# Side-chain replacements in a minibinder against the type III chaperone ShcA

The binder covers a β-sheet surface of ShcA, a type III chaperone from Enterobacterales. The site includes hydrophobic side chains, a strand open to backbone pairing and surrounding loops that carry charged residues.

Target sequence: MSTLFYDTLLRNFSHKLGIPPLKPDKRGACSLIIDEDIPLHIQQDIASQRVLLIALLGDVQDHLPQPLLEANLTAIRDNKPVIAADPRASQYYASHMLEQSSLTADLLALRVGELAEHIRFWRNASQVK

Starting minibinder, 67 residues: SSRAKRNKNGKGVINIEDADDPSLTPKERRFLRFLKEVLDELDAIDPGSGLSFIDYLEVVRARRAAQ

In silico complex, binder last:
Amino acid sequence: MSTLFYDTLLRNFSHKLGIPPLKPDKRGACSLIIDEDIPLHIQQDIASQRVLLIALLGDVQDHLPQPLLEANLTAIRDNKPVIAADPRASQYYASHMLEQSSLTADLLALRVGELAEHIRFWRNASQVK
Amino acid sequence: SSRAKRNKNGKGVINIEDADDPSLTPKERRFLRFLKEVLDELDAIDPGSGLSFIDYLEVVRARRAAQ
């Protein structure tokens, strides 16, 4: 039942983006590259009834942790993507958890666009000292 | 608005099992390998657990780092 919803969601989302239908694997995993250089992963979590968006921001840099932590404060308040790092992977990523019960292809496309804008902002800012 | 990037196969879709695809940048390959590692670790420990992807990543990597 819940996998039928997710399959349908991704098909409708793919149609909206003008790409071939995305089909998740048996783990609910689905990956693509958006805006030519933003890797995006979409993950269903059936147990919590959520869909996670996670996208690559870029490599860890010494001057970024303070501004990124400050950005997260407003992200919690404003329901915006949260930025995190995995010290082992040496990469920052942005993530956004979405409640499946209110999720449509239109809303998913909106959230993906917002995530991409968030990534673009920080990639541009990280090149300015 | 955002658009999916198309690789040399023309579709924008990437498979995390194909992280060695030469059309991907080193950063993209490293990101996909990270995701695959997390998913494989989740499958190995408790298929169908109840943990979200992010919560599980924090728990599993903290345990492995302490070892």

All structures and binding outcomes here are computed predictions, not experimental measurements. Each round modifies the working design, the best so far, and its replacements carry forward only where stated. Target residues are labelled ShcA; all others belong to the binder.

## The binder's strand, loops and helices

In round 1, with tyrosine in place of both Val13 and Asp40 and lysine in place of Ser52, ShcA is predicted to be bound far worse than by the starting design. Val13 originally rests against ShcA Leu22, Asp40 pairs with ShcA Arg27, and Ser52 grazes ShcA Asp45. Crowding or the lost salt bridge could be responsible, but the variant cannot be placed reliably.

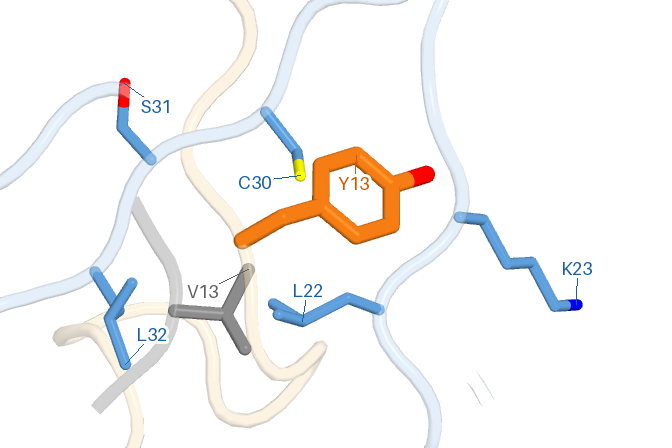
Tyrosine in place of Val13 near ShcA Leu22 and Leu32, with the old side chain gray, the new one orange and target residues blue. In every panel, a dashed line is a polar contact in that particular model; the text follows the consensus of the predictions, so the two can differ.

The round 2 variant, with lysine in place of Ala4 and arginine in place of Lys27, is expected to bind about as well as the working design. Position 4 leaves ShcA Ile34. Arg27 keeps the backbone hydrogen bond to ShcA Gln91 and trades ShcA Asp59 for ShcA Leu56 and Lys129, but approaches the like-charged ShcA Arg123. Gains and losses may cancel.

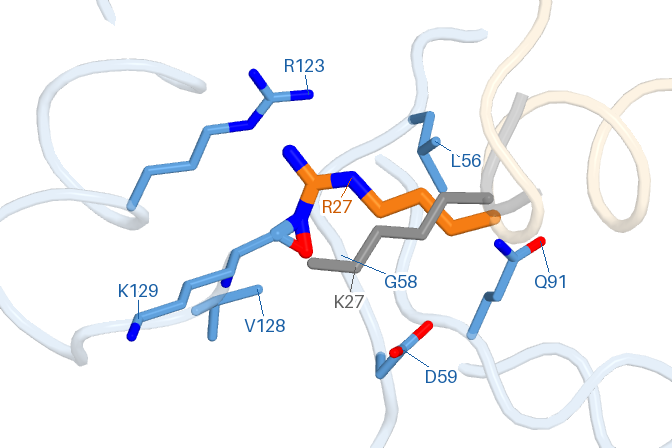
Arginine in place of Lys27, near ShcA Asp59, Arg123 and Lys129.

Round 3 puts glutamine in place of Phe31 and glutamate in place of Arg61, and predicted binding falls far below the working design's. No dependable pose emerges. Phe31 normally sits against ShcA Pro39, Ile54, Ala55 and Leu56, a nonpolar patch probably unsuited to an amide. Glutamate may also repel ShcA Asp86, which Arg61 contacts.

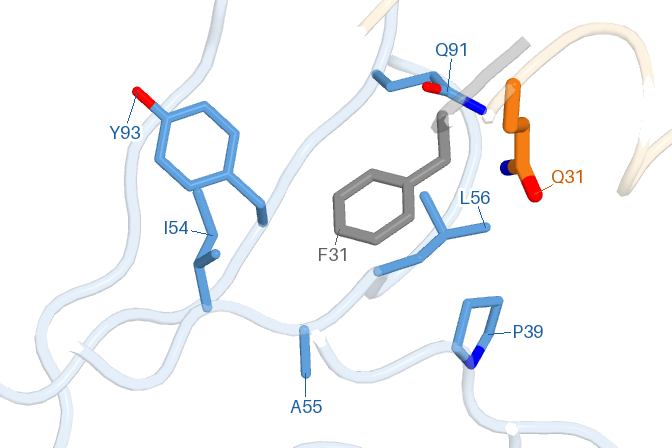
Glutamine in place of Phe31, overlaid on the earlier pose beside ShcA Pro39 and Leu56.

In round 4, with arginine in place of Gly12 and leucine in place of Glu58, modelled recognition of ShcA is better. Arg12 retains the backbone pairing with ShcA Ile33 and adds packing against it. Nearby, Gly10 gains backbone bonds to ShcA Asp35 and Glu36, and Lys11 reaches ShcA Leu17. Position 58 has no persistent contact before or after, so the loop seems the likelier source of the gain. Both replacements carry forward.

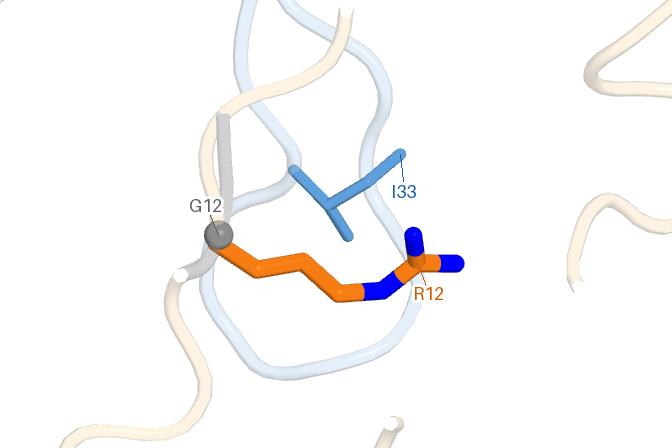
Arginine in place of Gly12, beside ShcA Ile33.

In round 5, with asparagine in place of Gly10, histidine in place of Ile16 and methionine in place of Phe31, ShcA is predicted to be bound far worse, in no reliable orientation. Ile16 has only glancing contacts to lose. The backbone bonds of Gly10 may need glycine's flexibility, and methionine may fit the nonpolar patch less well than a flat ring.

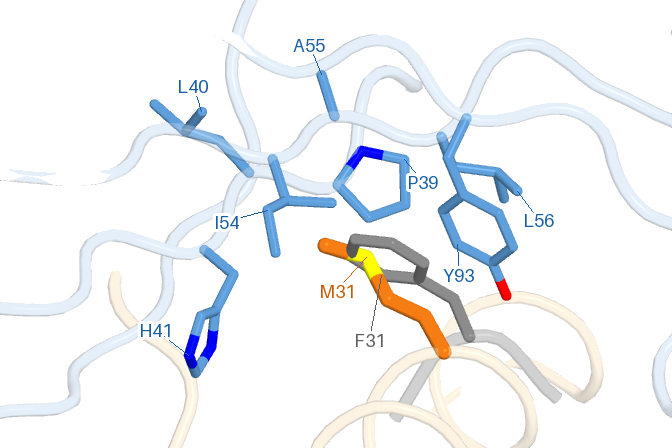
Methionine in place of Phe31, near ShcA Pro39, Leu56 and Tyr93.

The round 6 variant, with glutamate in place of Ile14 and phenylalanine in place of Ile54, is expected to bind less tightly than the working design. Position 14 loses its packing along ShcA Ser31 to Ile33, its backbone bond moves from the former to the latter, and the Gly10 bonds disappear. Phe54 keeps ShcA Met97 but loses ShcA Leu52. Either loss of hydrophobic contact could contribute.

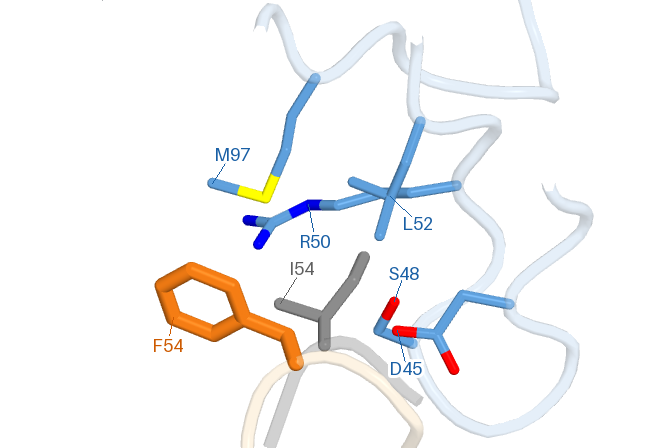
Phenylalanine in place of Ile54, near ShcA Asp45, Leu52 and Met97.

## The sheet face and the loop around ShcA Asp86

Round 7 puts serine in place of Phe34 and methionine in place of Leu35, and predicted binding parallels the working design's. Position 34 exchanges packing against ShcA Asp86 and Tyr93 for a hydrogen bond to that aspartate. Met35 keeps ShcA His41 and reaches the tyrosine, perhaps compensating. Glu17 and Asp40 lose their salt bridges to ShcA Arg27, while Leu42 gains contact with it.

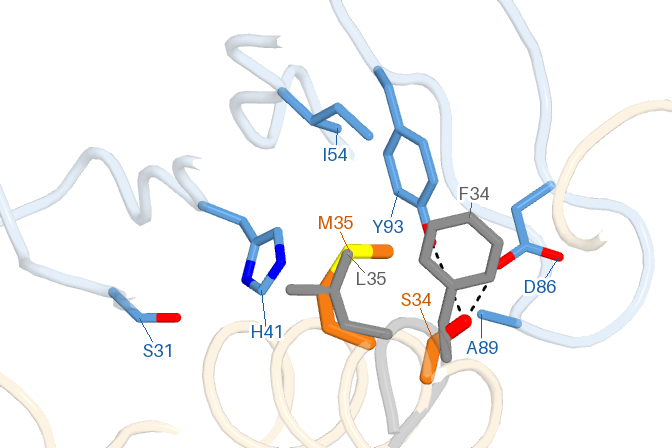
Serine in place of Phe34 and methionine in place of Leu35, near ShcA His41, Asp86 and Tyr93.

In round 8, with tyrosine in place of both Gly10 and Arg61 and methionine in place of Arg12, modelled recognition is poorer. Met12 preserves the contacts with ShcA Ile33. The cost more plausibly comes from position 10, which loses its backbone bonds, or position 61, which gives up a salt bridge to ShcA Asp86 and only brushes ShcA Tyr93.

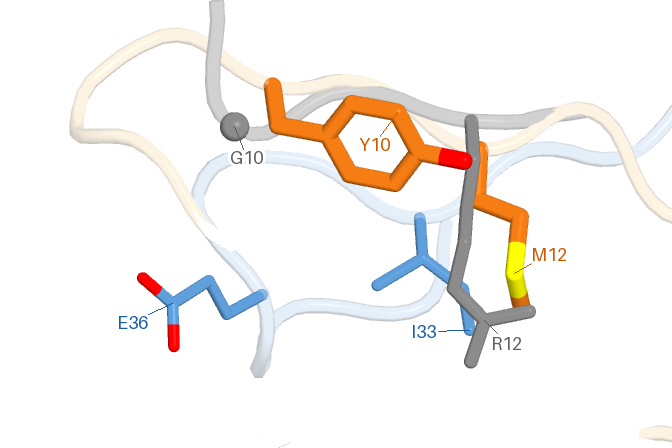
Tyrosine in place of Gly10 and methionine in place of Arg12, near ShcA Ile33 and Glu36.

In round 9, with arginine in place of Lys11, valine in place of Arg30 and isoleucine in place of Phe31, ShcA is predicted to be bound far worse. The new contacts are uncertain. In the working design, Lys11 lies against ShcA Leu17, Ile19 and Ile34, and Arg30 pairs with ShcA Asp59. Valine cannot form that salt bridge, and branched isoleucine may fill the Phe31 site poorly.

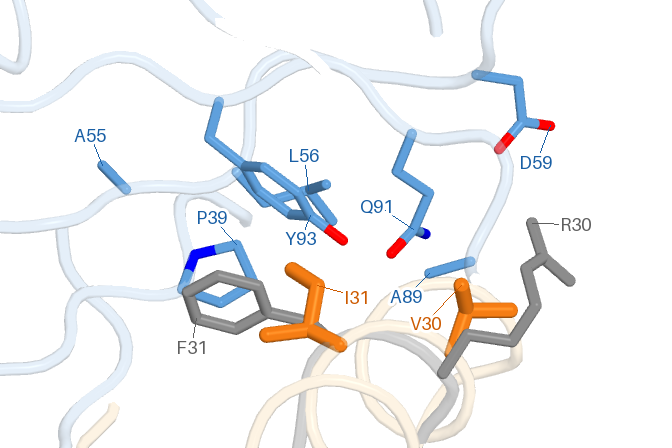
Isoleucine in place of Phe31 and valine in place of Arg30, overlaid on the earlier pose near ShcA Leu56 and Asp59.

The round 10 variant, with histidine in place of Phe34, glutamine in place of Gly50 and phenylalanine in place of Arg61, is expected to bind about as well as the working design. His34 hydrogen-bonds to ShcA Asp86, while Phe61 packs against ShcA Asp86, Pro87 and Tyr93. These contacts, with relief of repulsion from ShcA Arg88, may offset the lost salt bridge. Position 50 still just grazes ShcA Ala47.

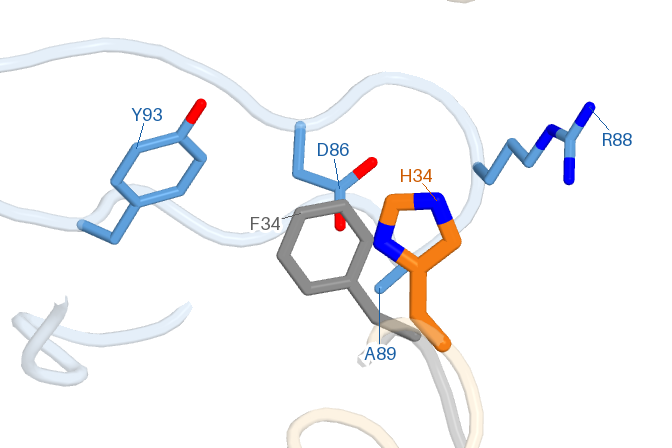
Histidine in place of Phe34, near ShcA Asp86, Arg88 and Ala89.

Round 11 puts leucine in place of Phe31 and asparagine in place of Ile54, and predicted binding greatly underperforms the working design's, with no trustworthy pose. Leucine offers less surface than the ring, and asparagine brings polarity where Ile54 meets ShcA Leu52 and Met97. Two hydrophobic anchors may therefore weaken together.

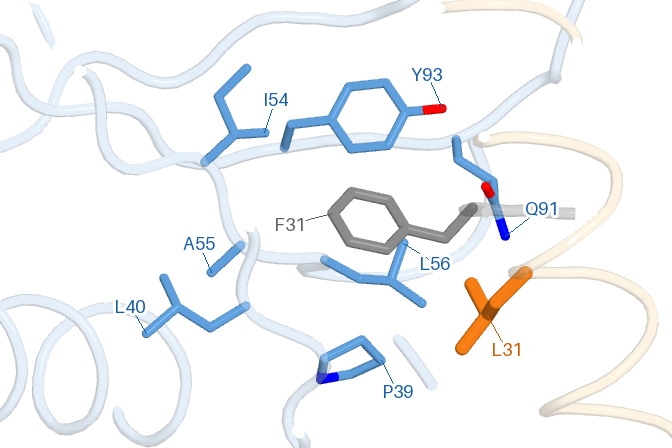
Leucine in place of Phe31, overlaid on the earlier pose near ShcA Pro39, Leu56 and Tyr93.

In round 12, with serine in place of Leu35 and glycine in place of Ile54, ShcA is predicted to be bound far worse. Although the new arrangement is uncertain, shortening these side chains presumably removes packing against ShcA His41, Leu52 and Met97. Glycine may also destabilize the binder's second helix.

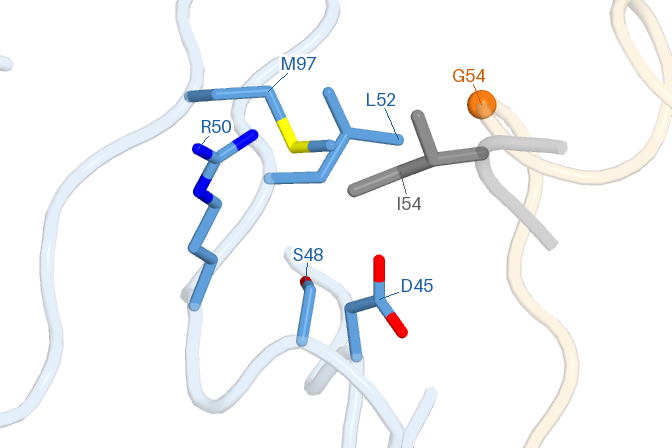
Glycine in place of Ile54, near ShcA Leu52 and Met97.

The round 13 variant, with tyrosine in place of both Leu39 and Arg61, is expected to bind less tightly than the working design. Tyr39 stays against ShcA Arg27 and adds hydrogen bonds to ShcA His41 and Gln43, while Tyr61 meets ShcA Pro87. These gains apparently fail to repay the lost salt bridges of Asp40 and Arg61 and the lost bond from Lys27 to ShcA Gln91.

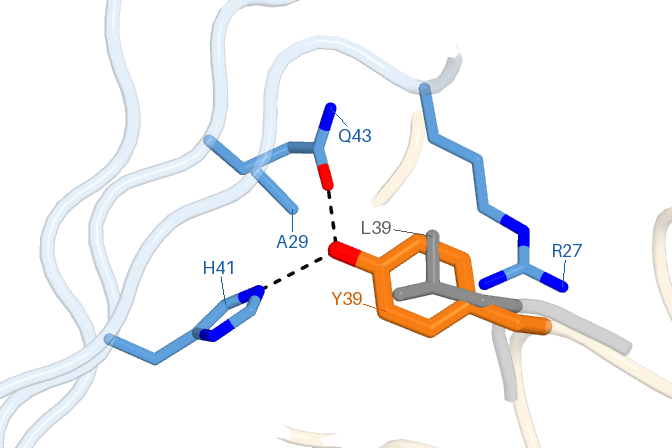
Tyrosine in place of Leu39, near ShcA Arg27, His41 and Gln43.

Round 14 puts methionine in place of Phe31 and leucine in place of Phe34, and predicted binding falls far short of the working design's. Both rings normally touch ShcA Tyr93, and the variant has no well-defined pose. Because position 34 accepts serine and histidine in other variants, loss of the Phe31 ring is the likelier cause.

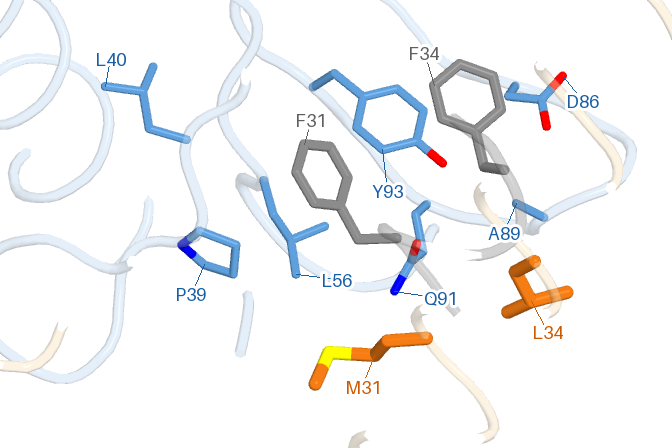
Methionine in place of Phe31 and leucine in place of Phe34, overlaid on the earlier pose near ShcA Pro39, Asp86 and Tyr93.

## The strand around ShcA Ile33

In round 15, with tyrosine in place of Ile14 and serine in place of Phe53, modelled recognition is far poorer, and the binder's placement is unresolved. Tyrosine may be too bulky where Ile14 follows ShcA Ser31 to Ile33, while serine probably cannot reproduce the packing of Phe53 against ShcA Gln43 and Leu52.

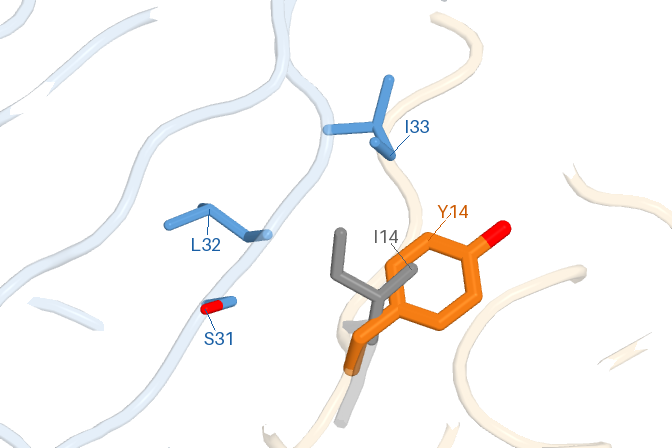
Tyrosine in place of Ile14, beside ShcA Ser31, Leu32 and Ile33.

In round 16, with valine in place of Ile14 and phenylalanine in place of Leu32, ShcA is predicted to be bound better than by the working design. Valine, β-branched like isoleucine, preserves the strand contacts. Whereas Leu32 only skims ShcA Ser31, Phe32 lies against ShcA Ser31, Ile33 and Pro39, plausibly burying more nonpolar surface. Both replacements carry forward.

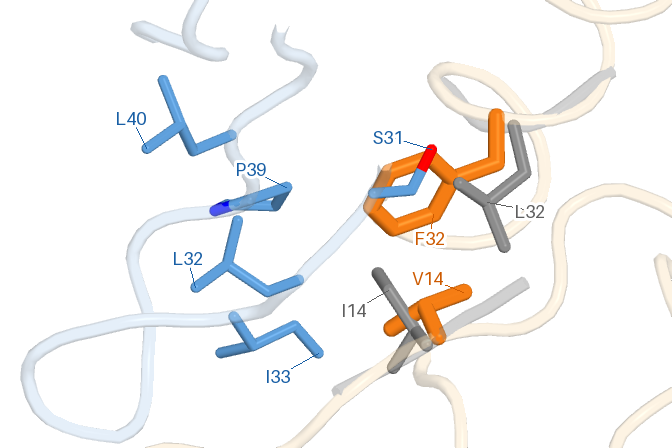
Valine in place of Ile14 and phenylalanine in place of Leu32, near ShcA Ser31, Ile33 and Pro39.

The round 17 variant, with arginine in place of Asn7, glutamine in place of Asn15 and leucine in place of Arg61, is expected to bind more tightly than the working design. Neither asparagine has a lasting contact, whereas the longer Arg7 and Gln15 pack against ShcA Ile33 and Leu22 and hydrogen-bond to the backbone of ShcA Glu36 and Lys23, respectively. Leu61 touches ShcA Asp86, giving up the salt bridge but removing a positive charge near ShcA Arg88. The pose also shifts, pairing the Arg12 backbone with ShcA Asp35, and no single replacement can be credited. All three carry forward.

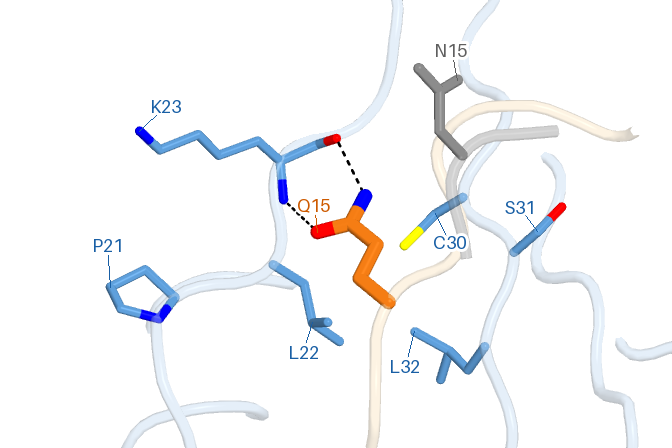
Glutamine in place of Asn15, near ShcA Leu22 and Lys23, with the old binder overlaid on the new pose.

## The assembled interface

The round 17 variant is the best overall, with a confidently modelled interface and predicted binding far better than at the start. It carries Arg7, Arg12, Val14, Gln15, Phe32, Leu58 and Leu61.

Final sequence: SSRAKRRKNGKRVVQIEDADDPSLTPKERRFFRFLKEVLDELDAIDPGSGLSFIDYLLVVLARRAAQ

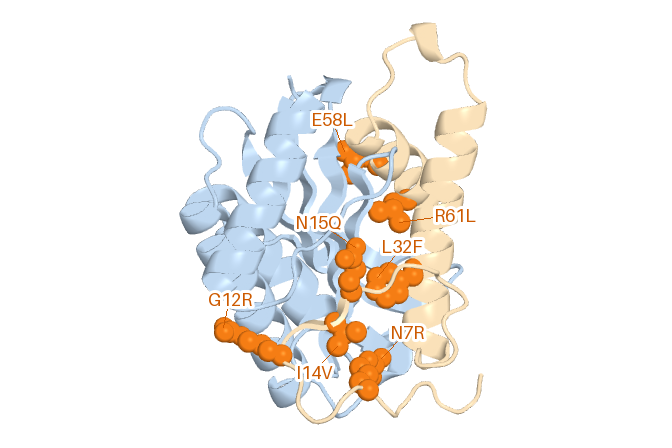
The final complex, with ShcA pale blue, the binder pale orange and side chains that differ from the start as orange spheres.

The predictions favor a hydrophobic center, with Phe31 on the patch around ShcA Pro39 and Leu56, Phe32 beside it, leucine or methionine at 35, and Phe53 and Ile54 over ShcA Leu52. Along the target's strand, they favor backbone pairing, valine or isoleucine at 14, glycine at 10 and long polar side chains at 7 and 15. At the rim, the favored design sets Lys27 and Arg30 against ShcA Asp59, and Asp40 and Asp43 against ShcA Arg27. Positions 34 and 61 accept more varied chemistry.

Since no replacement is tested alone, these preferences are inferences. The predictions argue most consistently against replacing Phe31 or Ile54, and also disfavor variants with a side chain at 10, a charged or bulky residue at 14, or glutamate or tyrosine at 61.